A phenylalanine standing in a loop, with a glycine, a proline and a glutamate just ahead of it in the chain, is the most distinctive feature of the site considered here. Its ring offers a broad nonpolar surface, while the glutamate beside it brings a negative charge, so a binder has to satisfy two different kinds of chemistry in a small space. Around this loop lie strands carrying glutamines, valines, a histidine and an aspartate, and helices that add an asparagine, a leucine, a proline and more glutamines.

The target is a Suppressor of fused-like domain-containing protein from the fungus Sporisorium, and the chain shown may be only one domain of it. The binder is a minibinder of 69 residues. Structures and rankings alike were computed: a structure prediction model judged the interface of each variant, and nothing was measured in a laboratory.

Target sequence: MAQRALFQVVQFGQVPGETGWTALATLGLNQYPTCSAQSGKDVHQELVLILPTTSAPGPFPLVLQQIGTQVVRSGQAVLRGEFLELDPPRPFVPDSELTAFFATFPSYLPDAFNTYHGPEFDVIFAWLIPIAPSELAFVKNEGWSKFEDLLVKQDPNLPDLRCSPLVLS
Starting binder: SIDIEYTSKSRELAEFILDQLYTFAGDDARLYTEEDGELRPYTNVRLEDPVIEERGGRFTLRVRVVPRQ

Structure prediction before any mutation:
């Protein structure tokens, strides 16, 4: 008998309102409460990657499954401005600089990716953006708010894991 | 065939997940689930026959994943 998965990964055919983009998301990760290191409160979340449709699925279902499993086992929430690395750290795609995810506010996504407000708890959809070591160092040194400002200003094609890192100066 | 399964203590959350799944996936979806330590893809499929069943105070959303065509 096959072992029951902790959660599933689903590829959506397209992001509503955004032609040429495909979403991958965890399904059921929110059943495993995690803890905010900042507030100590329980967090219920799903993880979302937005990709160019021509690049989906690639290795991303496996990467997302591995990251989601790390979240369940650690019990640590991934909130806006925080980051994750694979354990052990490695590039998501061969010959890519991209080794980590940065979690950001879903205001850059269609409304359908908004927080679910339920009677017992909310579900947060954390948008994960793949980043390079230089970008991770920037977040650690300058703060996530400044990094988000650069994301908005430069408007790069971040879902494509082959994108060059932001210009950090 | 295989199912997308989602279990919750809240029927409303299960219904919300169903709505999101159909809003974004339409009738063109791919499922990846871990079996025996490996991620198994179910591709070139479509979703049909969604149900939410109650058992023991829990609600299970089940959506059939069937071969396209």
């Amino acid at each position: 008998m096959a072992q029951r998965a902790l959660f599933q990964v689903v590829q959506f055919g397209q992001v509503p309102g955004e032609t040429g983009w495909t979403a991958l998301a965890t399904l059921g990760l929110n059943q495993y409460p995690t803890c905010s290191a900042q507030s100590g409160k329980d967090v219920h979340q799903e993880l979302v990657l937005i990709l160019p449709t021509t690049s989906a699925p690639g290795p991303f279902p496996l990467v997302l499954q591995q990251i989601g499993t790390q979240v369940v086992r650690s019990g640590q929430a991934v909130l806006r401005g925080e980051f994750l690395e694979l354990d052990p750290p490695r590039p998501f795609v061969p010959d890519s600089e991209l080794t980590a995810f940065f979690a950001t506010f879903p205001s850059y996504l269609p409304d359908a990716f908004n927080t679910y407000h339920g009677p017992e708890f909310d579900v947060i959809f954390a948008w994960l953006i793949p980043i390079a070591p230089s970008e991770l160092a920037f977040v650690k040194n300058e703060g996530w708010s400044k990094f988000e400002d650069l994301l908005v200003k430069q408007d790069p094609n971040l879902p494509d894991l082959r994108c060059s890192p932001l210009v950090l100066s | 065939s295989i199912d997308i399964e989602y279990t919750s203590k809240s029927r409303e959350l299960a219904e919300f997940i169903l709505d999101q799944l159909y809003t974004f996936a339409g009738d063109d979806a791919r499922l990846y689930t871990e079996e025996d330590g490996e991620l198994r893809p179910y591709t070139n499929v479509r979703l049909e026959d969604p149900v939410i069943e109650e058992r023991g105070g829990r609600f299970t959303l089940r959506v059939r994943v069937v071969p396209r065509q």

In the target's numbering, the loop phenylalanine is F121, preceded by G118, P119 and E120. The starting binder had no predicted placement on the target that could be trusted, so there was no reliable contact list to reason from at the outset. Each mutant below was compared with the running best, which at first was this starting design.

The first mutant was D28K/L31V/E34D, and it ranked worse. D28 sits in a binder loop, while L31 and E34 lie on its second strand. The mutations reversed a charge, trimmed a nonpolar side chain and shortened an acidic one. Neither design had a dependable pose, so the contacts cannot say which change did the harm. The starting design remained the running best.

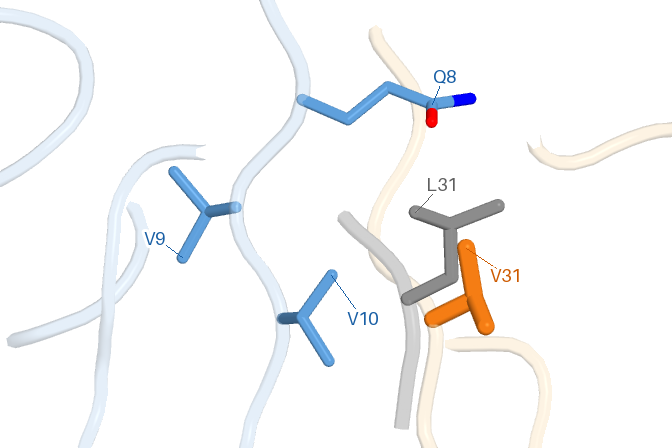
Close-up of binder mutation L31V, with the old side chain in gray, the new one in orange, and target residues Q8, V9 and V10 in blue. Here and below, any dashes link polar atoms that lie close in one sampled model; the text counts only contacts that most of the models share.

Next, E34L was made alone, and it ranked about the same as the running best. This second-strand mutation exchanged a negatively charged side chain for a nonpolar one. With no trustworthy pose before or after, the cautious inference is that the charge at position 34 was not decisive in this background. The mutation was not carried forward.

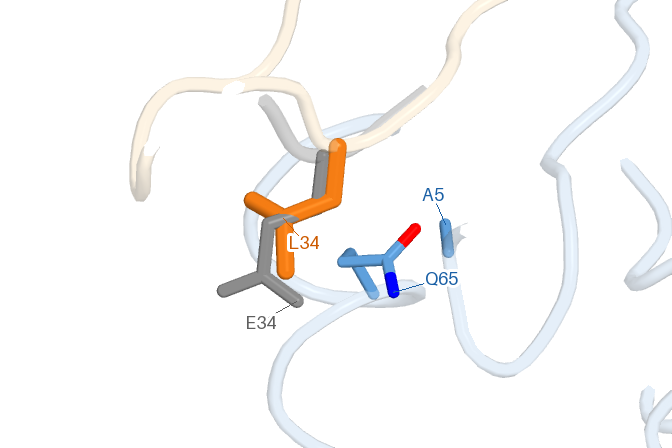
Close-up of binder mutation E34L near target residues A5 and Q65.

F24S/A25I/Y32L followed, and this mutant ranked worse. F24 and A25 are near the end of the binder's first helix, and Y32 is on the second strand. Two aromatic rings were removed and a small helix residue was made bulkier. The three mutations came together and no pose was reliable, so the blame cannot be divided among them. The starting design stayed in place.

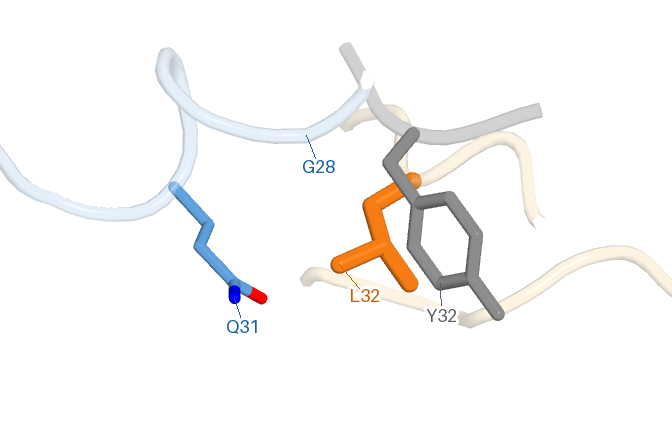
Close-up of binder mutation Y32L, the old binder laid onto the new pose, with target residues G28 and Q31.

Y32K tested the same strand position by itself, and it too ranked worse. Lysine replaces an aromatic ring with a flexible, positively charged chain. The contacts were again unreadable, but the loss of the ring is a plausible reason for the weaker predicted interface. The running best was unchanged.

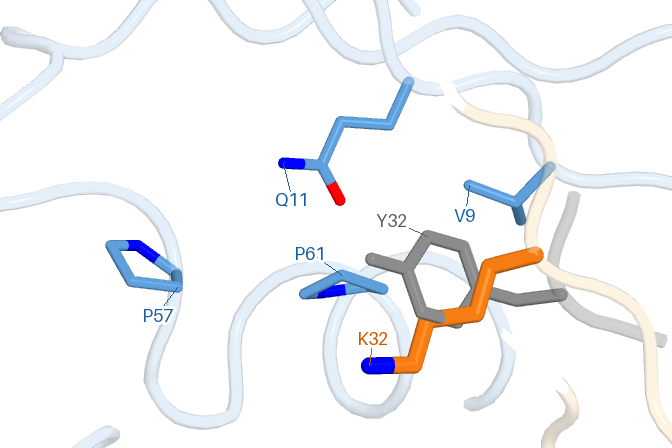
Close-up of binder mutation Y32K, with target residues V9, Q11, P57 and P61.

The mutant E12D/E34D/L39E ranked worse as well. E12 is at the start of the first helix, E34 on the second strand and L39 on the third. Two mutations shortened an acidic side chain while keeping its charge, and the third put a charge where a nonpolar leucine had been. Without a confident placement, none of the three can be singled out, and the starting design was kept.

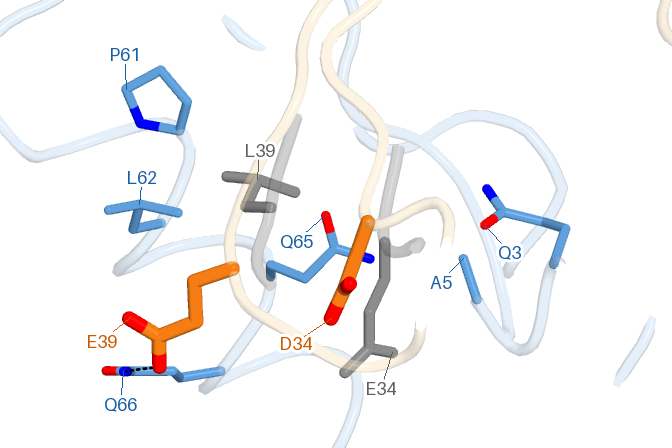
Close-up of binder mutations L39E and E34D, with target residues Q3, A5, P61, L62, Q65 and Q66.

With Y32Q, position 32 received a side chain that is polar but uncharged, and the mutant ranked worse. No contacts could be read on either side of the comparison. Still, lysine and glutamine each ranked worse alone, and leucine did so in company. What all three lack is an aromatic ring, so the ring is the likeliest thing this position needs. Y32 was retained.

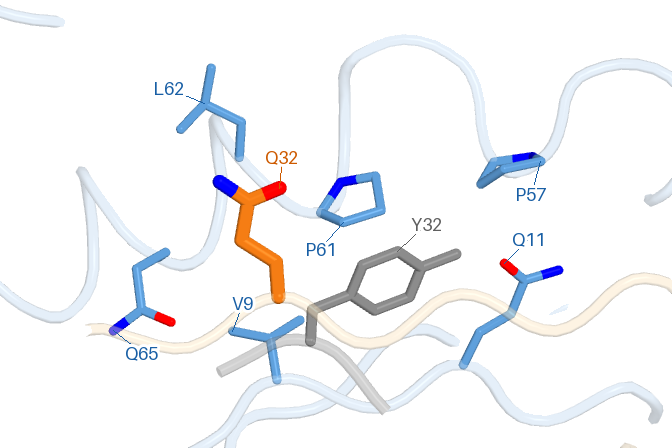
Close-up of binder mutation Y32Q, with target residues V9, Q11, P57, P61, L62 and Q65.

F24Y ranked about the same. It kept the aromatic ring on the first helix and added a hydroxyl group. Such a modest change in size may be why so little happened, although there was still no trusted pose to confirm it. F24 stayed in the running best.

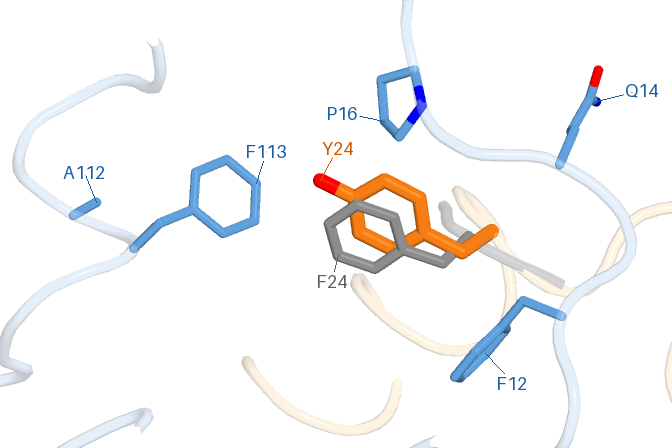
Close-up of binder mutation F24Y, with target residues F12, Q14, P16, A112 and F113.

R30I, on the second strand, ranked better and became the running best. The arginine's earlier contacts are unknown, but the new model could be read: I30 formed a backbone-to-backbone hydrogen bond with target Q11 and its side chain rested against the same residue. A nonpolar side chain may simply suit this spot better than a charged one. The backbone bond itself does not depend on the isoleucine side chain.

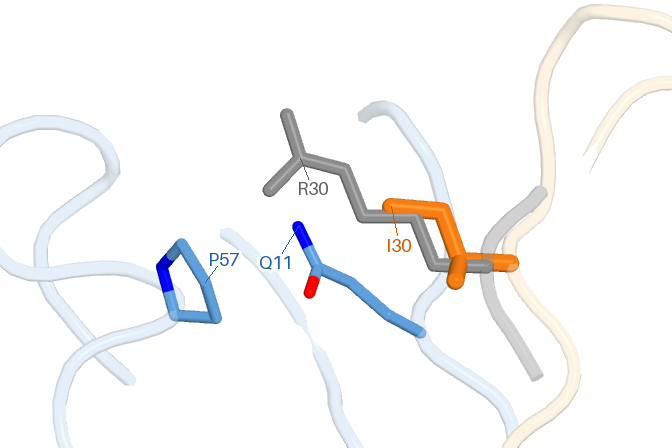
Close-up of binder mutation R30I, with target residues Q11 and P57.

I30M, made on that new design, ranked worse. M30 kept both the backbone bond and the packing against target Q11, so the local contacts do not explain the result. The differences lay elsewhere. Binder Y6, on the first strand, gave up its hydrogen bonds to target Q8 and to the backbone of target L27, and instead bonded to and packed against target N30. Binder I4 no longer packed on Q8, while the backbone of E12 gained a hydrogen bond to Y116. Methionine's longer, unbranched shape may fit less well here, and I30 was kept.

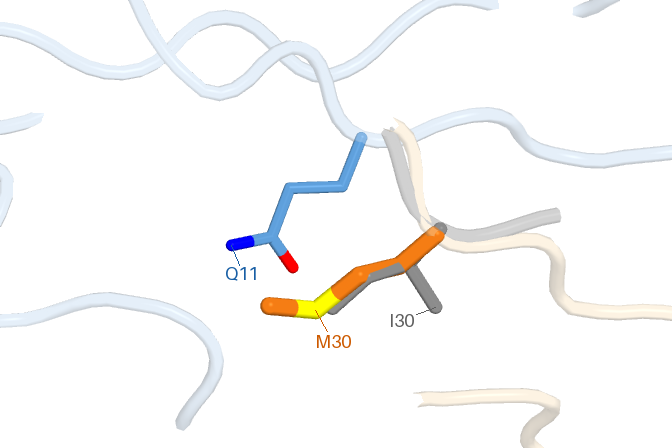
Close-up of binder mutation I30M, with target residue Q11.

D3A ranked worse. D3 is on the binder's first strand, and the mutation removed its negative charge. In the running best it had made no steady contact with the target, and the mutant had no reliable pose, so the contacts offer no explanation. The aspartate remained.

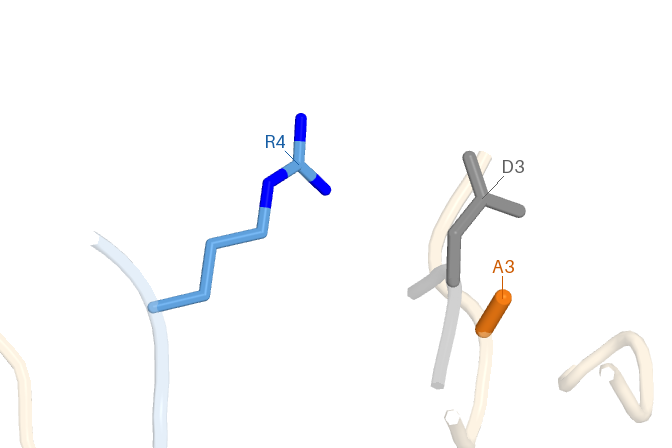
Close-up of binder mutation D3A, the variant laid onto the earlier design's pose, with target residue R4.

E5R/I30V/L31K ranked far worse. E5, on the first strand, had only grazed target Q31. I30 had bonded to and packed on Q11, and L31 had lain against Q8. After the mutations, no placement could be trusted. Putting a positive charge in place of nonpolar L31 could have disturbed that packing, but the charge reversal at position 5 and the trimming at position 30 came with it, so the cause stays open. All three original residues were kept.

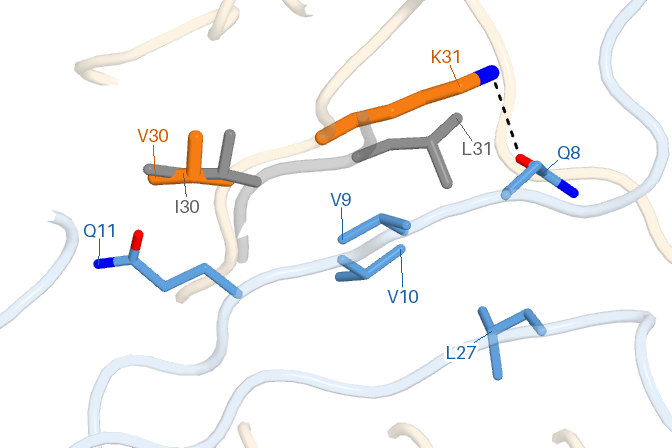
Close-up of binder mutations I30V and L31K, with target residues Q8, V9, V10, Q11 and L27.

F24A ranked far better and became the running best. The phenylalanine had packed on target V10, F12 and L27, whereas A24 touched only V10. Yet other binder residues gained contacts: K9 now lay against H44, and E12 against G118 and P119. Y6 lost its hydrogen bond to the backbone of L27. One inference is that the much smaller side chain let the helix settle so that its neighbors met the target better. The lesson is that a residue with fewer contacts of its own can belong to a better predicted interface.

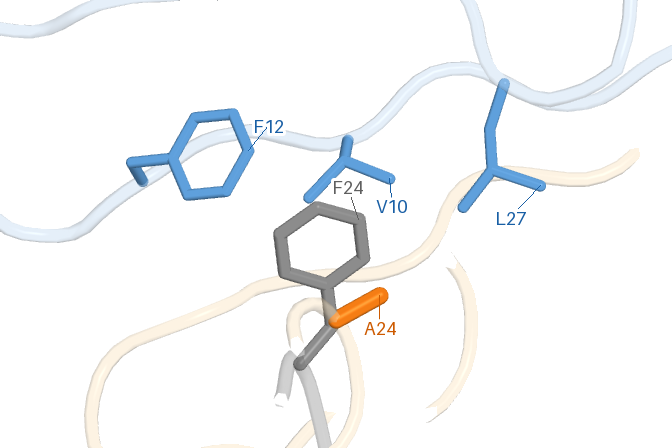
Close-up of binder mutation F24A, with target residues V10, F12 and L27.

I4V/S10A/Y42F ranked better and became the running best. V4, on the first strand, made only fleeting contact with target R4 and Q8, where I4 had packed on Q8. A10, in the loop before the first helix, still packed on F121, as S10 had. Position 42, on the third strand, had no steady target contact before or after. Elsewhere, E12 gained packing on F121 and E34 on Q65. Removing the hydroxyl at position 10 may suit the nonpolar ring of F121, but three mutations arrived together and the gain cannot be assigned to any one.

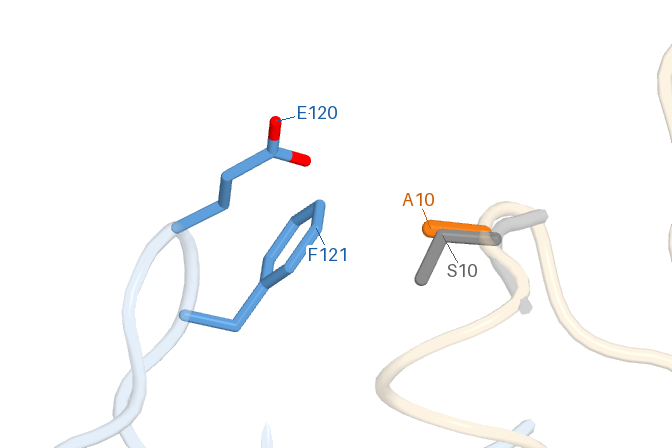
Close-up of binder mutation S10A, with target residues E120 and F121.

E34D, now tested alone, ranked far worse. E34 had packed on target Q65, while D34 managed only a faint touch on A5. Aspartate keeps the negative charge but is one carbon shorter, so insufficient reach is a reasonable inference. The mutant also lost the hydrogen bond from Y6 to Q8, and I17 on the first helix moved its packing from G28 to L27. E12 no longer sat close to the like-charged E120, but that apparent relief did not rescue the ranking. E34 was kept.

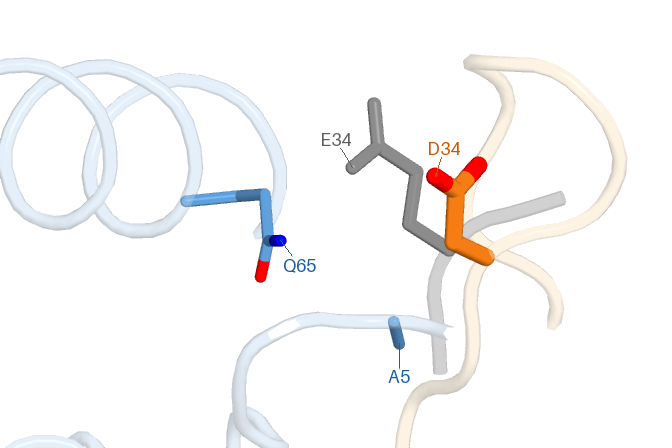
Close-up of binder mutation E34D, with target residues A5 and Q65.

Y6F ranked far worse. Y6 had made a hydrogen bond to target Q8 and packed on Q8, L27, G28 and Q31. F6 kept its packing on G28 and Q31 and added N30, but lost the rest, including the hydrogen bond. The hydrogen bond from E12 to Y116 went too. Since this mutation removes only a hydroxyl group, the loss of its polar contact is the likely source of the trouble. Y6 stayed.

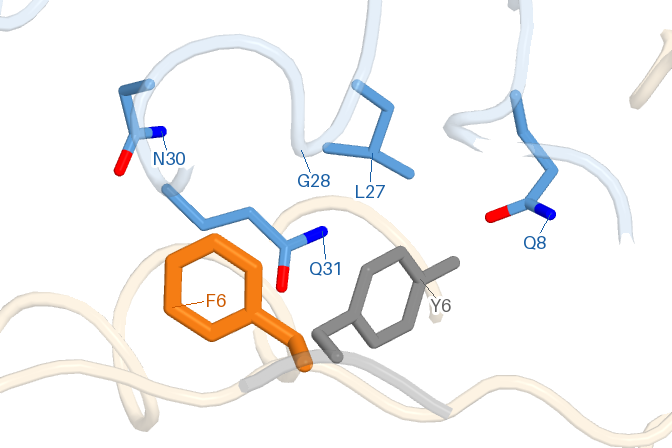
Close-up of binder mutation Y6F, with target residues Q8, L27, G28, N30 and Q31.

L13I, on the first helix, ranked far worse. L13 had packed on target H44 and F121. In the mutant the whole pose shifted, and I13 met N30, Y116 and V123 instead. V4 then packed on Q8, A10 on Q31 and F16 on A112, but Y6 lost its packing on Q8 and Q31, and K9 lost its salt bridge with D42. Leucine and isoleucine are equally nonpolar and equal in size, so the inference is that branching shape matters here. L13 was retained.

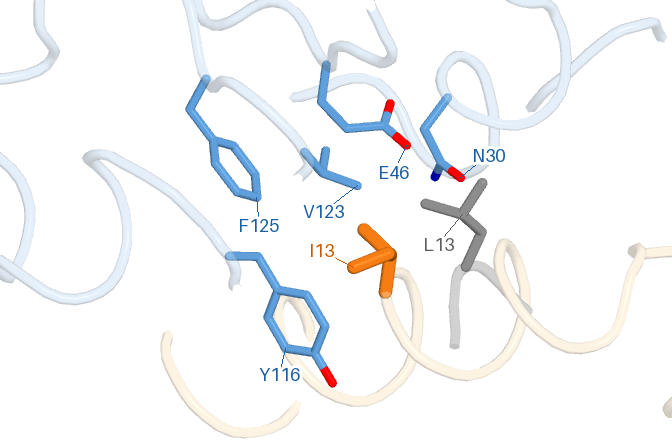
Close-up of binder mutation L13I, the old binder laid onto the new pose, with target residues N30, E46, Y116, V123 and F125.

K9Y ranked worse. K9, in the loop after the first strand, had formed a salt bridge with target D42 and packed on H44 and F121. Y9 packed on P33 instead. E5 also lost its packing and salt bridge with target R4, and E12 its hydrogen bond to Y116. Tyrosine has no positive charge to pair with D42, which probably accounts for part of the drop. The lysine was kept.

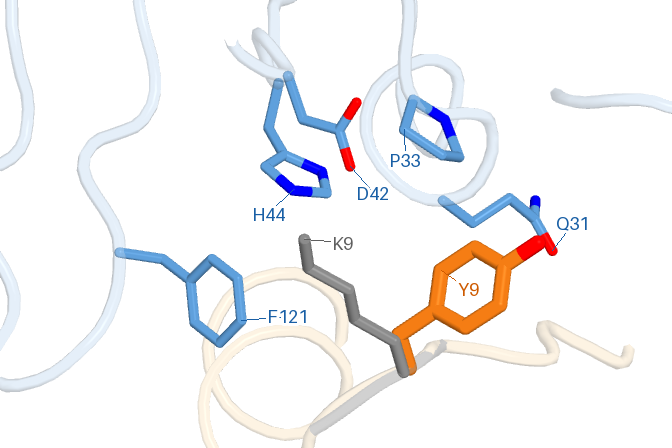
Close-up of binder mutation K9Y, with target residues Q31, P33, D42, H44 and F121.

Y6T ranked far worse, and the mutant had no dependable pose. Threonine keeps a hydroxyl group but has no aromatic ring, and so cannot replace the broad packing of Y6 on Q8, L27, G28 and Q31. Set beside Y6F, which kept the ring but lost the hydroxyl, this suggests that position 6 uses both parts of tyrosine.

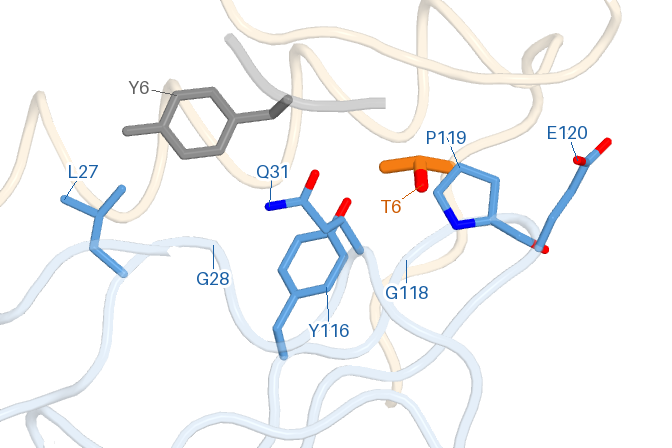
Close-up of binder mutation Y6T, the variant laid onto the earlier design's pose, with target residues L27, G28, Q31, Y116, G118, P119 and E120.

The overall best was therefore the design that carried R30I, F24A and then I4V/S10A/Y42F. It ranked far better than the starting binder, and its predicted interface was a confident one.

Final binder: SIDVEYTSKARELAEFILDQLYTAAGDDAILYTEEDGELRPFTNVRLEDPVIEERGGRFTLRVRVVPRQ

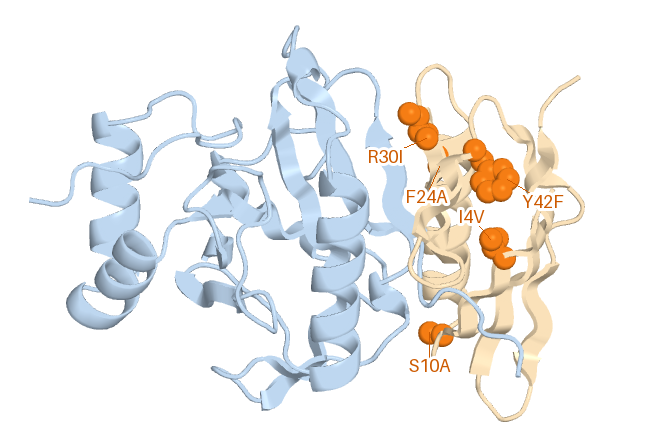
The whole final complex, with the target in pale blue, the binder in pale orange, and the side chains that differ from the start as orange spheres.

What does this target want from a binder? The predictions favor a tyrosine at position 6, with its ring against Q8, L27, G28 and Q31 and its hydroxyl group available for Q8. They favor a tyrosine at position 32 too, where it packs on V9 and P61 and bonds to Q11; every replacement without a ring ranked worse. Position 30 favors isoleucine over arginine or methionine, while valine was tried only in company. Near F121, leucine at position 13 is favored over isoleucine, and lysine at position 9 pairs with D42.

Position 34 favors glutamate, long enough to reach Q65. Aspartate ranked worse each time it appeared, once on its own; leucine was neutral, but only in the starting design. Position 24 favors small alanine over a bulky ring, though serine, tried only alongside other mutations, leaves open how far smallness alone suffices. D3 is best left alone, for reasons the contacts do not reveal. The individual merits of V4, A10 and F42 remain unresolved, as do the separate effects of the changes at positions 5, 12, 28, 31 and 39. Above all, the predictions warn against shortening E34, stripping either the ring or the hydroxyl from Y6, and judging a mutation only by the contacts of the residue that changed.